Designing a nanobody against RecX

The target is the regulatory protein RecX from Mycobacterium ulcerans.

Target sequence: MTVSFPPPSTSEPSREEQARALCLRLLTARSRTRAELAGQLAKRGYPEDVGDRVLDRLTAVGLVDDADFAADWVQSRRANAGKSRRALAAELQAKGVDQDVIGTALAGLDAGAERGRAEQLVRTKLRREKLTEDDARVTRRLVAMLARRGYSQTVACEVVIAELAAERDRRRV

Starting nanobody, numbered sequentially rather than by an antibody scheme: QLQLVESGGGLVQAGGSMRLSCAASRNIIRYRMGWHRQAPGKQRELVAKIFLDVTEYADSVKGRFTISRDNTKNTVYLQMNSLKVEDTAVYYCAALPGGDDLSYWGQGTQVTVSS

Computed backbone of the complex, before any changes:
């Protein structure tokens, strides 16, 4: 692979222009972190220096912004999916967001609010549950549901046991 | 976090024009911006959307409405021409960061088209 630096033909896009076009196509589909775009550029064989110039320019105009991405991600996952702080951090780390940026985006979450969210998720599921199974089977299923959302085994078990007991009390005839 | 405030709504005669504005509390270049509307007793529907100068319109407004954005003012506009009584609705500004689950919404502005 070579990149020519004599005056380029105006009829063909440079490697940098091709890399920018790819990033814009990817951003049109959804927001991406800098690391996600860098990974896609590397996968397509763009040199790292070309990719960095493109990503620096996209960052400068605000089309790439990991802090805003992380803040939006946290807000979305709190509001819509009930994800724990631990799950949110892992997701952002997997997307290549810096630890300092993750820490800032997660500022303000606390254990009490996290437990309350787990309680609400379980309560919602229990209202639709017929409870014809024994408590051990229901508990296992609901603990697994919370585990998939990133809650610790201890929190999940405590929450499910307490909420199941409360639901059975509400249904006493 | 992202706050959107609509303005420019009101009463207008059929055949008239009106321009809605949506002011954002911070840079909107990263977001898919759009206008939705909800008429009384109906579901909220997409009217127009814009990202990177690519626009899309509902069939019912094509040729009459134009969405635009000014990233230096963090503002999105909806120019509405040849207004019809059927365009009467509450118009909402929306911003989507491109994640599946999150959208930011304004409080809405009433547009009433009288015959």
């Amino acid at each position: 692979m070579t990149v020519s630096f004599p005056p380029p033909s105006t009829s063909e896009p440079s490697r940098e222009e091709q890399a920018r076009a790819l990033c814009l196509r990817l951003l049109t589909a959804r927001s991406r972190t800098r690391a996600e775009l860098a990974g896609q550029l590397a996968k397509r064989g763009y040199p790292e220096d070309v990719g960095d110039r493109v990503l620096d320019r996209l960052t400068a105009v605000g089309l790439v912004d990991d802090a805003d991405f992380a803040a939006d991600w946290v807000q979305s996952r709190r509001a819509n999916a009930g994800k724990s702080r631990r799950a949110l951090a892992a997701e952002l780390q997997a997307k290549g967001v810096d630890q300092d940026v993750i820490g800032t985006a997660l500022a303000g979450l606390d254990a009490g609010a996290e437990r309350g969210r787990a309680e609400q998720l379980v309560r919602t599921k229990l209202r639709r549950e017929k409870l014809t199974e024994d408590d051990a089977r229901v508990t296992r299923r609901l603990v697994a549901m919370l585990a998939r959302r990133g809650y610790s085994q201890t929190v999940a078990c405590e929450v499910v046991i307490a909420e199941l007991a409360a639901e059975r009390d509400r249904r006493r005839v | 976090q992202l706050q959107l405030v609509e303005s420019g709504g009101g009463l207008v005669q059929a055949g008239g024009s009106m321009r809605l504005s949506c002011a954002a509390s911070r840079n909107i270049i990263r977001y898919r911006m759009g206008w939705h509307r909800q008429a009384p007793g109906k579901q909220r529907e997409l009217v127009a959307k814009i990202f990177l100068d690519v626009t899309e319109y509902a069939d019912s407004v094509k040729g009459r409405f134009t969405i635009s954005r000014d990233n230096t003012k963090n503002t999105v506009y909806l120019q509405m021409n040849s207004l019809k009584v059927e365009d009467t609705a509450v118009y909402y500004c929306a911003a989507l960061p491109g994640g599946d689950d999150l959208s930011y919404w304004g409080q809405g502005t009433q547009v009433t088209v009288s015959s």

Every structure and outcome here is a model's prediction, untested by experiment.

Problem: In the binder's CDR1 loop, what happens if we change Arg32 to Phe?

Solution: The change is slightly disfavored by the calculation, so the starting sequence remains our working design. Arginine hydrogen bonds to the backbone of target Leu27 and Thr28 and rests against target Arg30, whereas phenylalanine only lies against Thr28. Its ring has no hydrogen bond donor, which may explain the small cost.

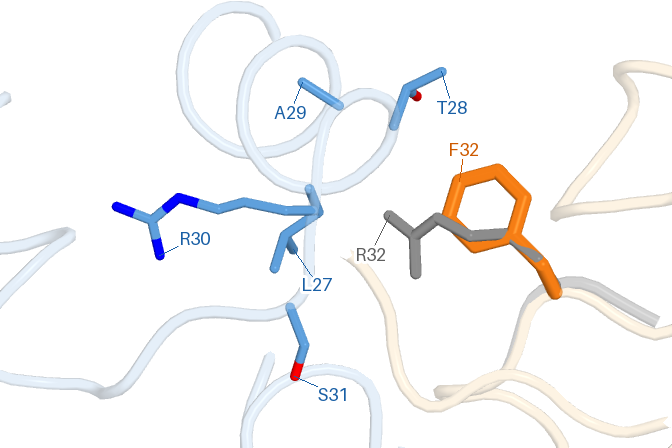
Arg32 to Phe, with the old side chain in gray, the new one in orange and target Leu27 through Ser31 in blue. Throughout, dashed lines are the polar contacts of just the one model drawn; a bond that most other predictions lack is treated as absent in the text.

Problem: Suppose we change Arg32 to Ile, along with Pro97 to Gly and Asp100 to Gly in CDR3. What do you expect?

Solution: This version is slightly more likely to bind, by the model, and becomes the working design. Ile32 gives up arginine's hydrogen bonds and only grazes the target. Gly97 loses proline's contact with target Asp72 but bonds backbone to backbone with target Ser31, while position 100 has no stable contact in either form. Binder Arg30 also gains a salt bridge to target Asp68. A more flexible loop may help, but we cannot credit any single change.

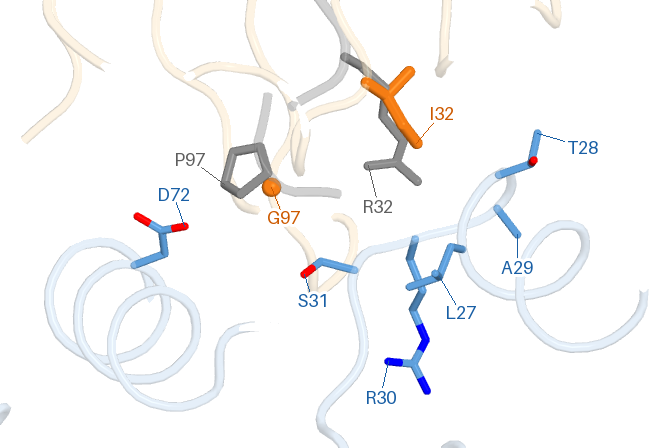
Arg32 to Ile and Pro97 to Gly, with target Leu27 through Ser31 and Asp72.

Problem: What if we now take binder Ile32 to Pro?

Solution: Proline is predicted to destabilize the complex, so isoleucine stays. Neither makes much contact with the target, and CDR3 even gains hydrogen bonds, so the contacts do not explain the result. Proline's constrained backbone may suit the nanobody's own fold poorly here.

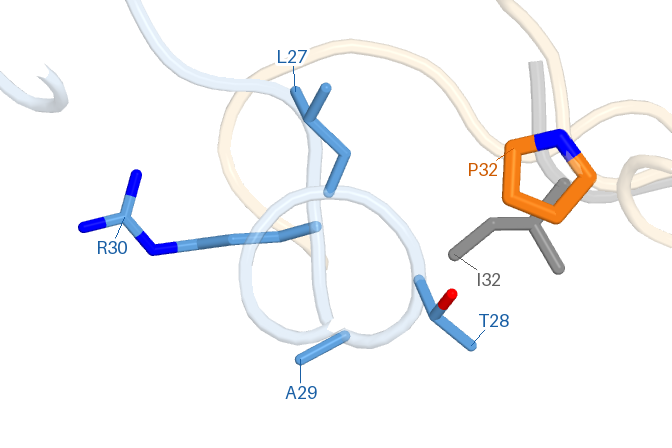
Ile32 to Pro, beside target Leu27 through Arg30.

Problem: Does lengthening an acidic side chain in CDR3, Asp101 to Glu, matter?

Solution: The calculation has no clear preference, and we keep aspartate. Both form a salt bridge with target Arg77. Glutamate also leans against that arginine and adds backbone hydrogen bonds to target Ser76 and Asn80, without evident benefit.

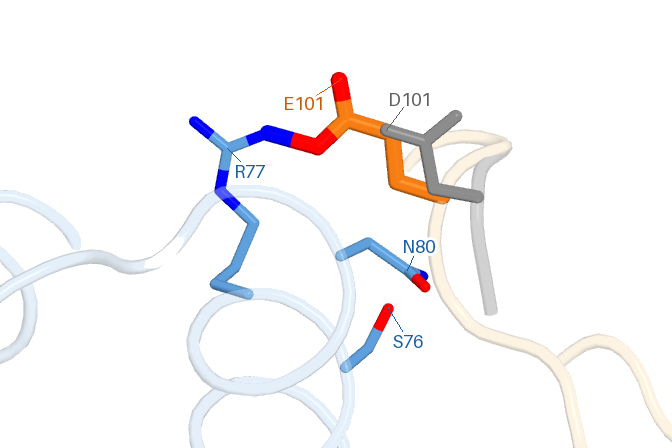
Asp101 to Glu, with target Ser76, Arg77 and Asn80.

Problem: How does the binder fare with Ile29 to His in CDR1, plus Gly98 to Gln and Asp101 to Thr in CDR3?

Solution: By the model it is far less likely to bind, and the changes are dropped. His29 keeps isoleucine's contacts with target Gly62 and Leu63 and bonds to the backbone of Val61. Gln98 reaches the backbone of target Leu27 and Thr28, and Thr101 trades the Arg77 salt bridge for hydrogen bonds. However, the pose shifts, and binder Arg30 loses its hydrogen bond to target Ser31 and its salt bridge to Asp68. The new bonds may not repay those losses.

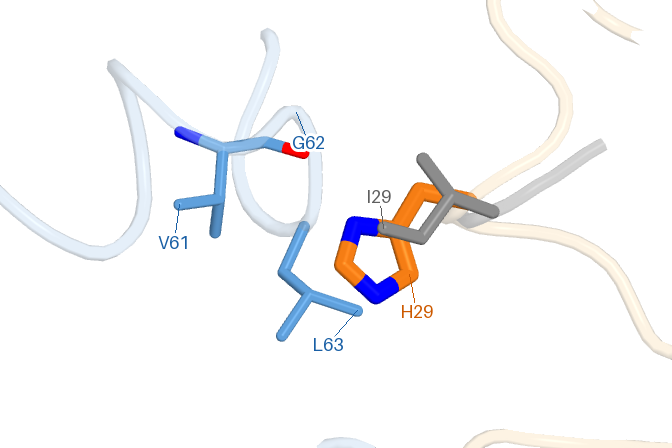
Ile29 to His, with target Val61, Gly62 and Leu63.

Problem: Consider binder Arg30 to Phe, Gly98 to Tyr and Tyr104 to Arg. What follows?

Solution: The set is strongly disfavored by the calculation and is not kept. In the working design, binder Arg30 pairs with target Asp68 and Asp72, and Tyr104 hydrogen bonds to target Asp72 and Gln75. Afterward the model cannot place the binder reliably, so there are no new contacts to interpret. Removing both anchors is a plausible cause, though Tyr98 may contribute.

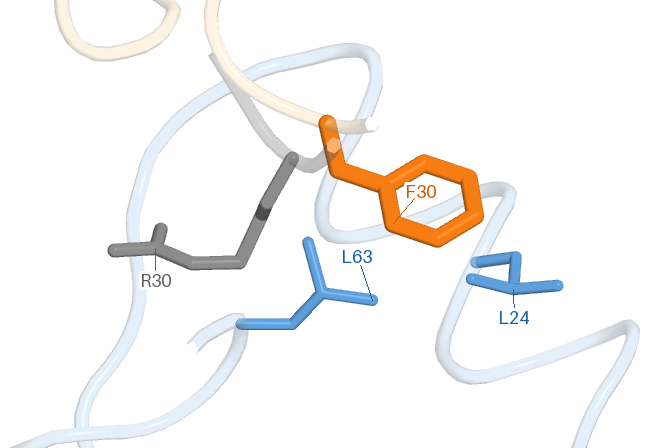
Arg30 to Phe, with the old binder laid onto the new pose and target Leu24 and Leu63 drawn.

Problem: What about Ile32 to Arg, together with Phe51 to Ile in CDR2 and Gly98 to Phe?

Solution: These are predicted to destabilize the complex greatly, and we leave them behind. Arg32 bonds to target Ser31, and Ile51 retains phenylalanine's partners, target Leu27, Thr28 and Leu63. Where glycine skimmed target Arg30 and Ser31, Phe98 lies against Asp65, Asp68 and Asp72, an acidic surface probably ill suited to a nonpolar ring. The binder shifts, and its Ile29 leaves target Gly62 and Leu63.

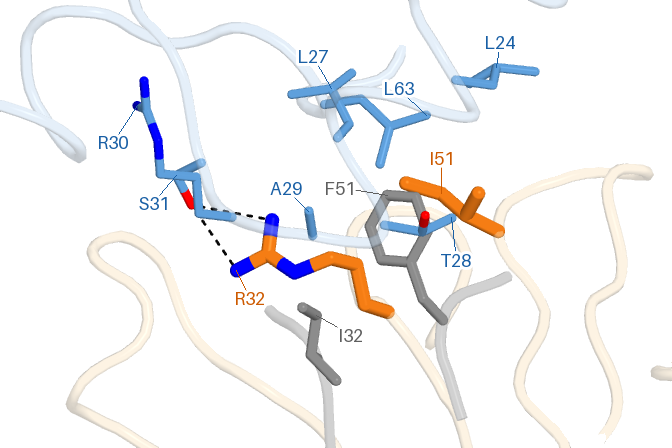
Phe51 to Ile and Ile32 to Arg, with target Leu24, Leu27 through Ser31 and Leu63.

Problem: This round changes Leu102 to Tyr in CDR3. Which way does it go?

Solution: Tyrosine is favored by the calculation and joins the working design. Leucine touched target Ser76, yet tyrosine has no lasting target contact. Elsewhere, the backbone of binder Gly98 gains a hydrogen bond to target Arg30, so the benefit may come indirectly through the loop's shape.

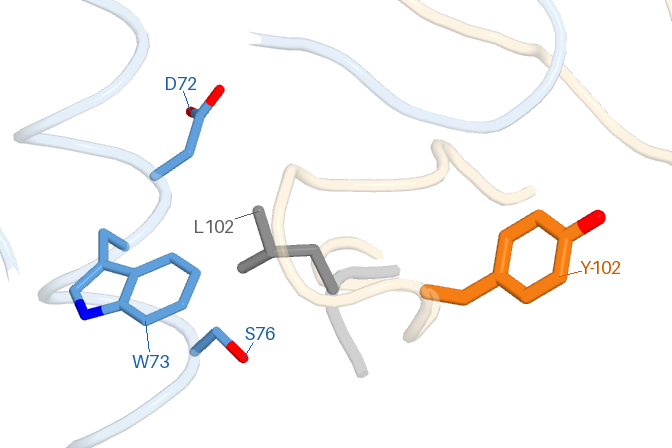
Leu102 to Tyr, with target Asp72, Trp73 and Ser76.

Problem: With tyrosine next door, what does Asp101 to Glu do?

Solution: The binder is about as likely to bind as before, by the model, and aspartate stays. In this working design Asp101 has no stable partner, and glutamate merely brushes target Asn80. New hydrogen bonds from binder Gln1 and Ser103 make no apparent difference.

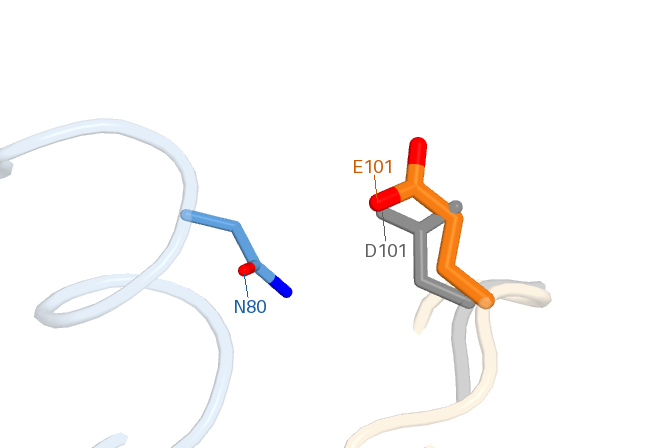
Asp101 to Glu, beside target Asn80.

Problem: What does binder Gly98 to Tyr do on its own?

Solution: A large destabilization of the complex is predicted, so we keep glycine. Its backbone hydrogen bonds to target Arg30 and Ser31 give way to tyrosine's packing against target Arg30 and Trp73. The binder's own Arg30 also loses its bond to the backbone of target Asp68. This isolated change suggests that the loop needs to bring its backbone close, which glycine allows by having no side chain.

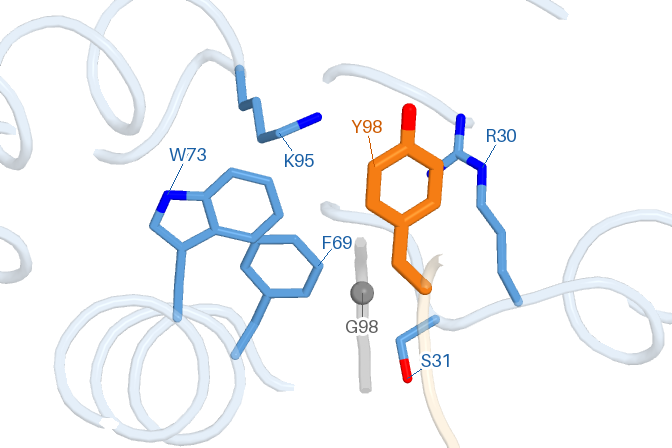
Gly98 to Tyr, with target Arg30, Ser31, Phe69, Trp73 and Lys95.

Problem: Now try Ile29 to Val and Tyr31 to Trp in CDR1, with Gly98 to Ile. What is your guess?

Solution: The calculation strongly disfavors the combination, and the working design stands. The shorter Val29 keeps target Gly62 but loses Leu63. Trp31 still lies against target Asp72, without tyrosine's hydrogen bond. Ile98 exchanges glycine's backbone bonds for contact with target Phe69, Asp72 and Trp73. Any of these losses could matter.

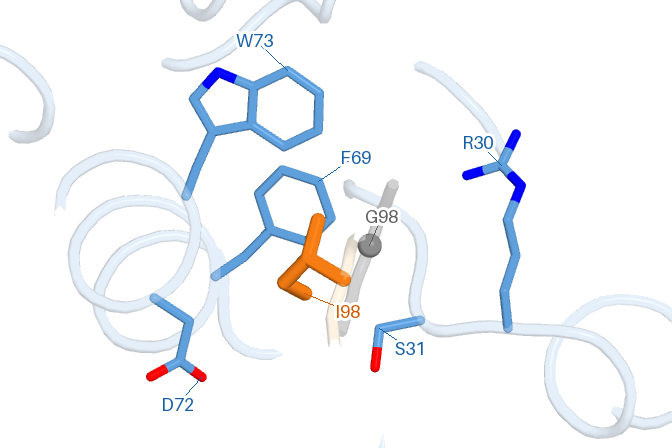
Gly98 to Ile, with target Arg30, Ser31, Phe69, Asp72 and Trp73.

Problem: What comes of binder Phe51 to Arg, Gly97 to Gln and Ser103 to Asp?

Solution: Binding becomes far less likely, by the model, and none is carried forward. Arg51 bonds to the backbone of target Leu27 but loses phenylalanine's contact with Leu63. Gln97 engages target Ser31, Phe69 and Asp72, where glycine made only light contact, and position 103 stays marginal. The pose shifts, perhaps from placing a charge on a nonpolar patch or from crowding CDR3.

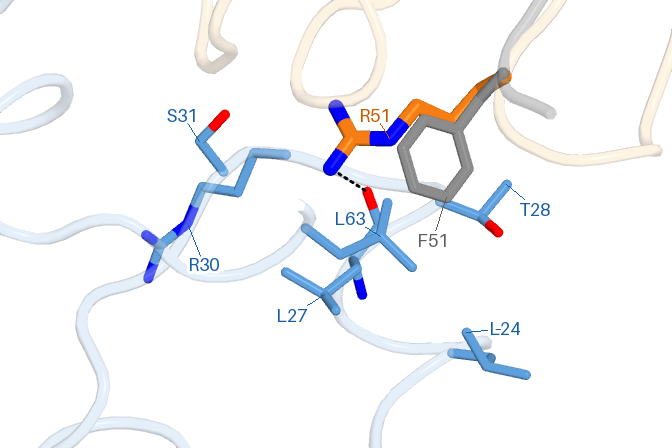
Phe51 to Arg, with target residues including Leu27, Thr28 and Leu63.

Problem: Near the start of CDR3, what if we change Leu96 to Glu?

Solution: Glutamate is predicted to stabilize the complex and enters the working design. Leucine scarcely reached target Ala29 and Arg30. Glutamate lies along target Arg30 and hydrogen bonds to both the backbone and side chain of Ser31. A carboxylate probably suits this loop, with its hydrogen bond donors and nearby positive charge. Binder Gly97 and Gly98 also gain backbone bonds, although binder Arg26 loses its salt bridge to target Asp72.

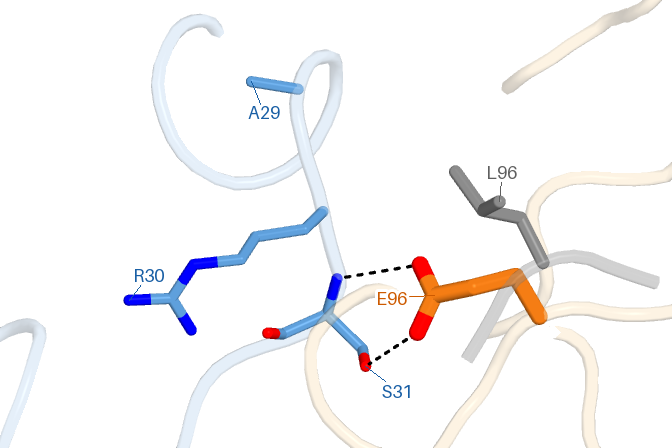
Leu96 to Glu, with target Ala29, Arg30 and Ser31.

Problem: How do binder Tyr31 to Asn, Ile32 to Arg and Asp101 to Val work out together?

Solution: They are heavily disfavored by the calculation and are discarded. Arg32 adds hydrogen bonds to target Leu27 and Ser31 that isoleucine lacked. But the short Asn31 hardly reaches target Asp72, and valine cannot keep the salt bridge that Asp101 makes to target Arg77 in this working design. Those losses may outweigh the gains, though the effects cannot be separated.

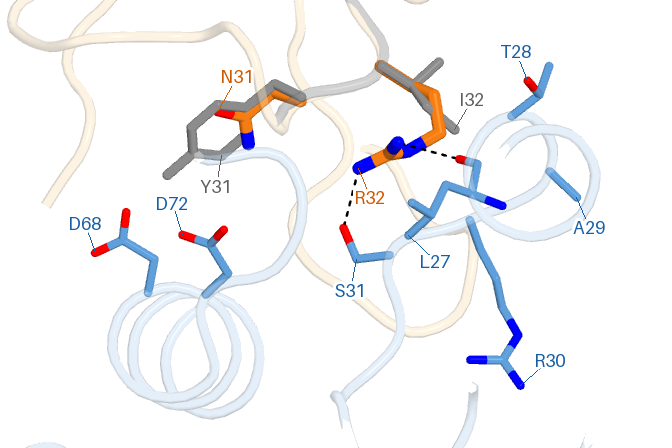
Ile32 to Arg and Tyr31 to Asn, with target Leu27 through Ser31, Asp68 and Asp72.

Problem: What would you predict for binder Phe51 to Val, Gly98 to Asn and Asp101 to Glu?

Solution: This variant is less likely to bind, by the model, and is set aside. The small Val51 keeps target Thr28 but loses Leu27 and Leu63. Asn98 retains the backbone bond to target Ser31 and adds a bond to Ser76, while losing the one to Arg77. Glu101 makes no salt bridge here. Since glutamate alone was neutral in earlier rounds, the other changes are the likelier causes.

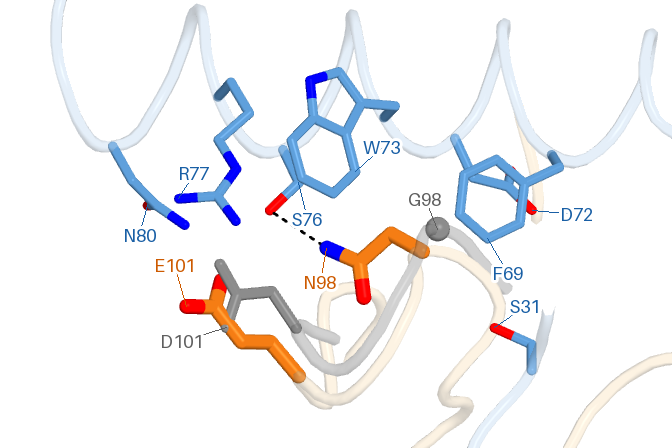
Gly98 to Asn and Asp101 to Glu, with target residues including Ser31, Ser76, Arg77 and Asn80.

The best design carries Arg32 to Ile, Leu96 to Glu, Pro97 to Gly, Asp100 to Gly and Leu102 to Tyr. The calculation strongly favors it over the start and predicts its interface with confidence.

Final sequence: QLQLVESGGGLVQAGGSMRLSCAASRNIIRYIMGWHRQAPGKQRELVAKIFLDVTEYADSVKGRFTISRDNTKNTVYLQMNSLKVEDTAVYYCAAEGGGGDYSYWGQGTQVTVSS

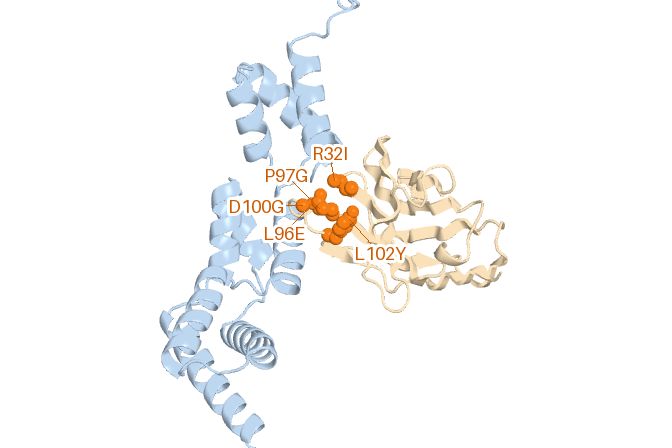
The whole final complex, with the target in pale blue, the binder in pale orange and side chains that differ from the start as orange spheres.

So what does RecX want from a binder? At target Asp68 and Asp72, the predictions favor positive charges and hydrogen bond donors, supplied by binder Arg26, Arg30, Tyr31 and Tyr104. Over target Leu27, Thr28, Gly62 and Leu63, they favor nonpolar side chains with enough reach, such as binder Ile29 and Phe51. These preferences rest on contacts and combined changes, so they remain tentative.

Single changes give firmer support to binder Glu96 facing target Arg30 and Ser31, to Tyr102 despite its lack of direct contact, and to Gly98, within a run of glycines whose backbone bonds to target Ser31 and Arg77. Either aspartate or glutamate is tolerated at binder position 101. The predictions argue against proline at 32 and bulk at 98, and they give little reason to chase new contacts at the expense of established hydrogen bonds and salt bridges.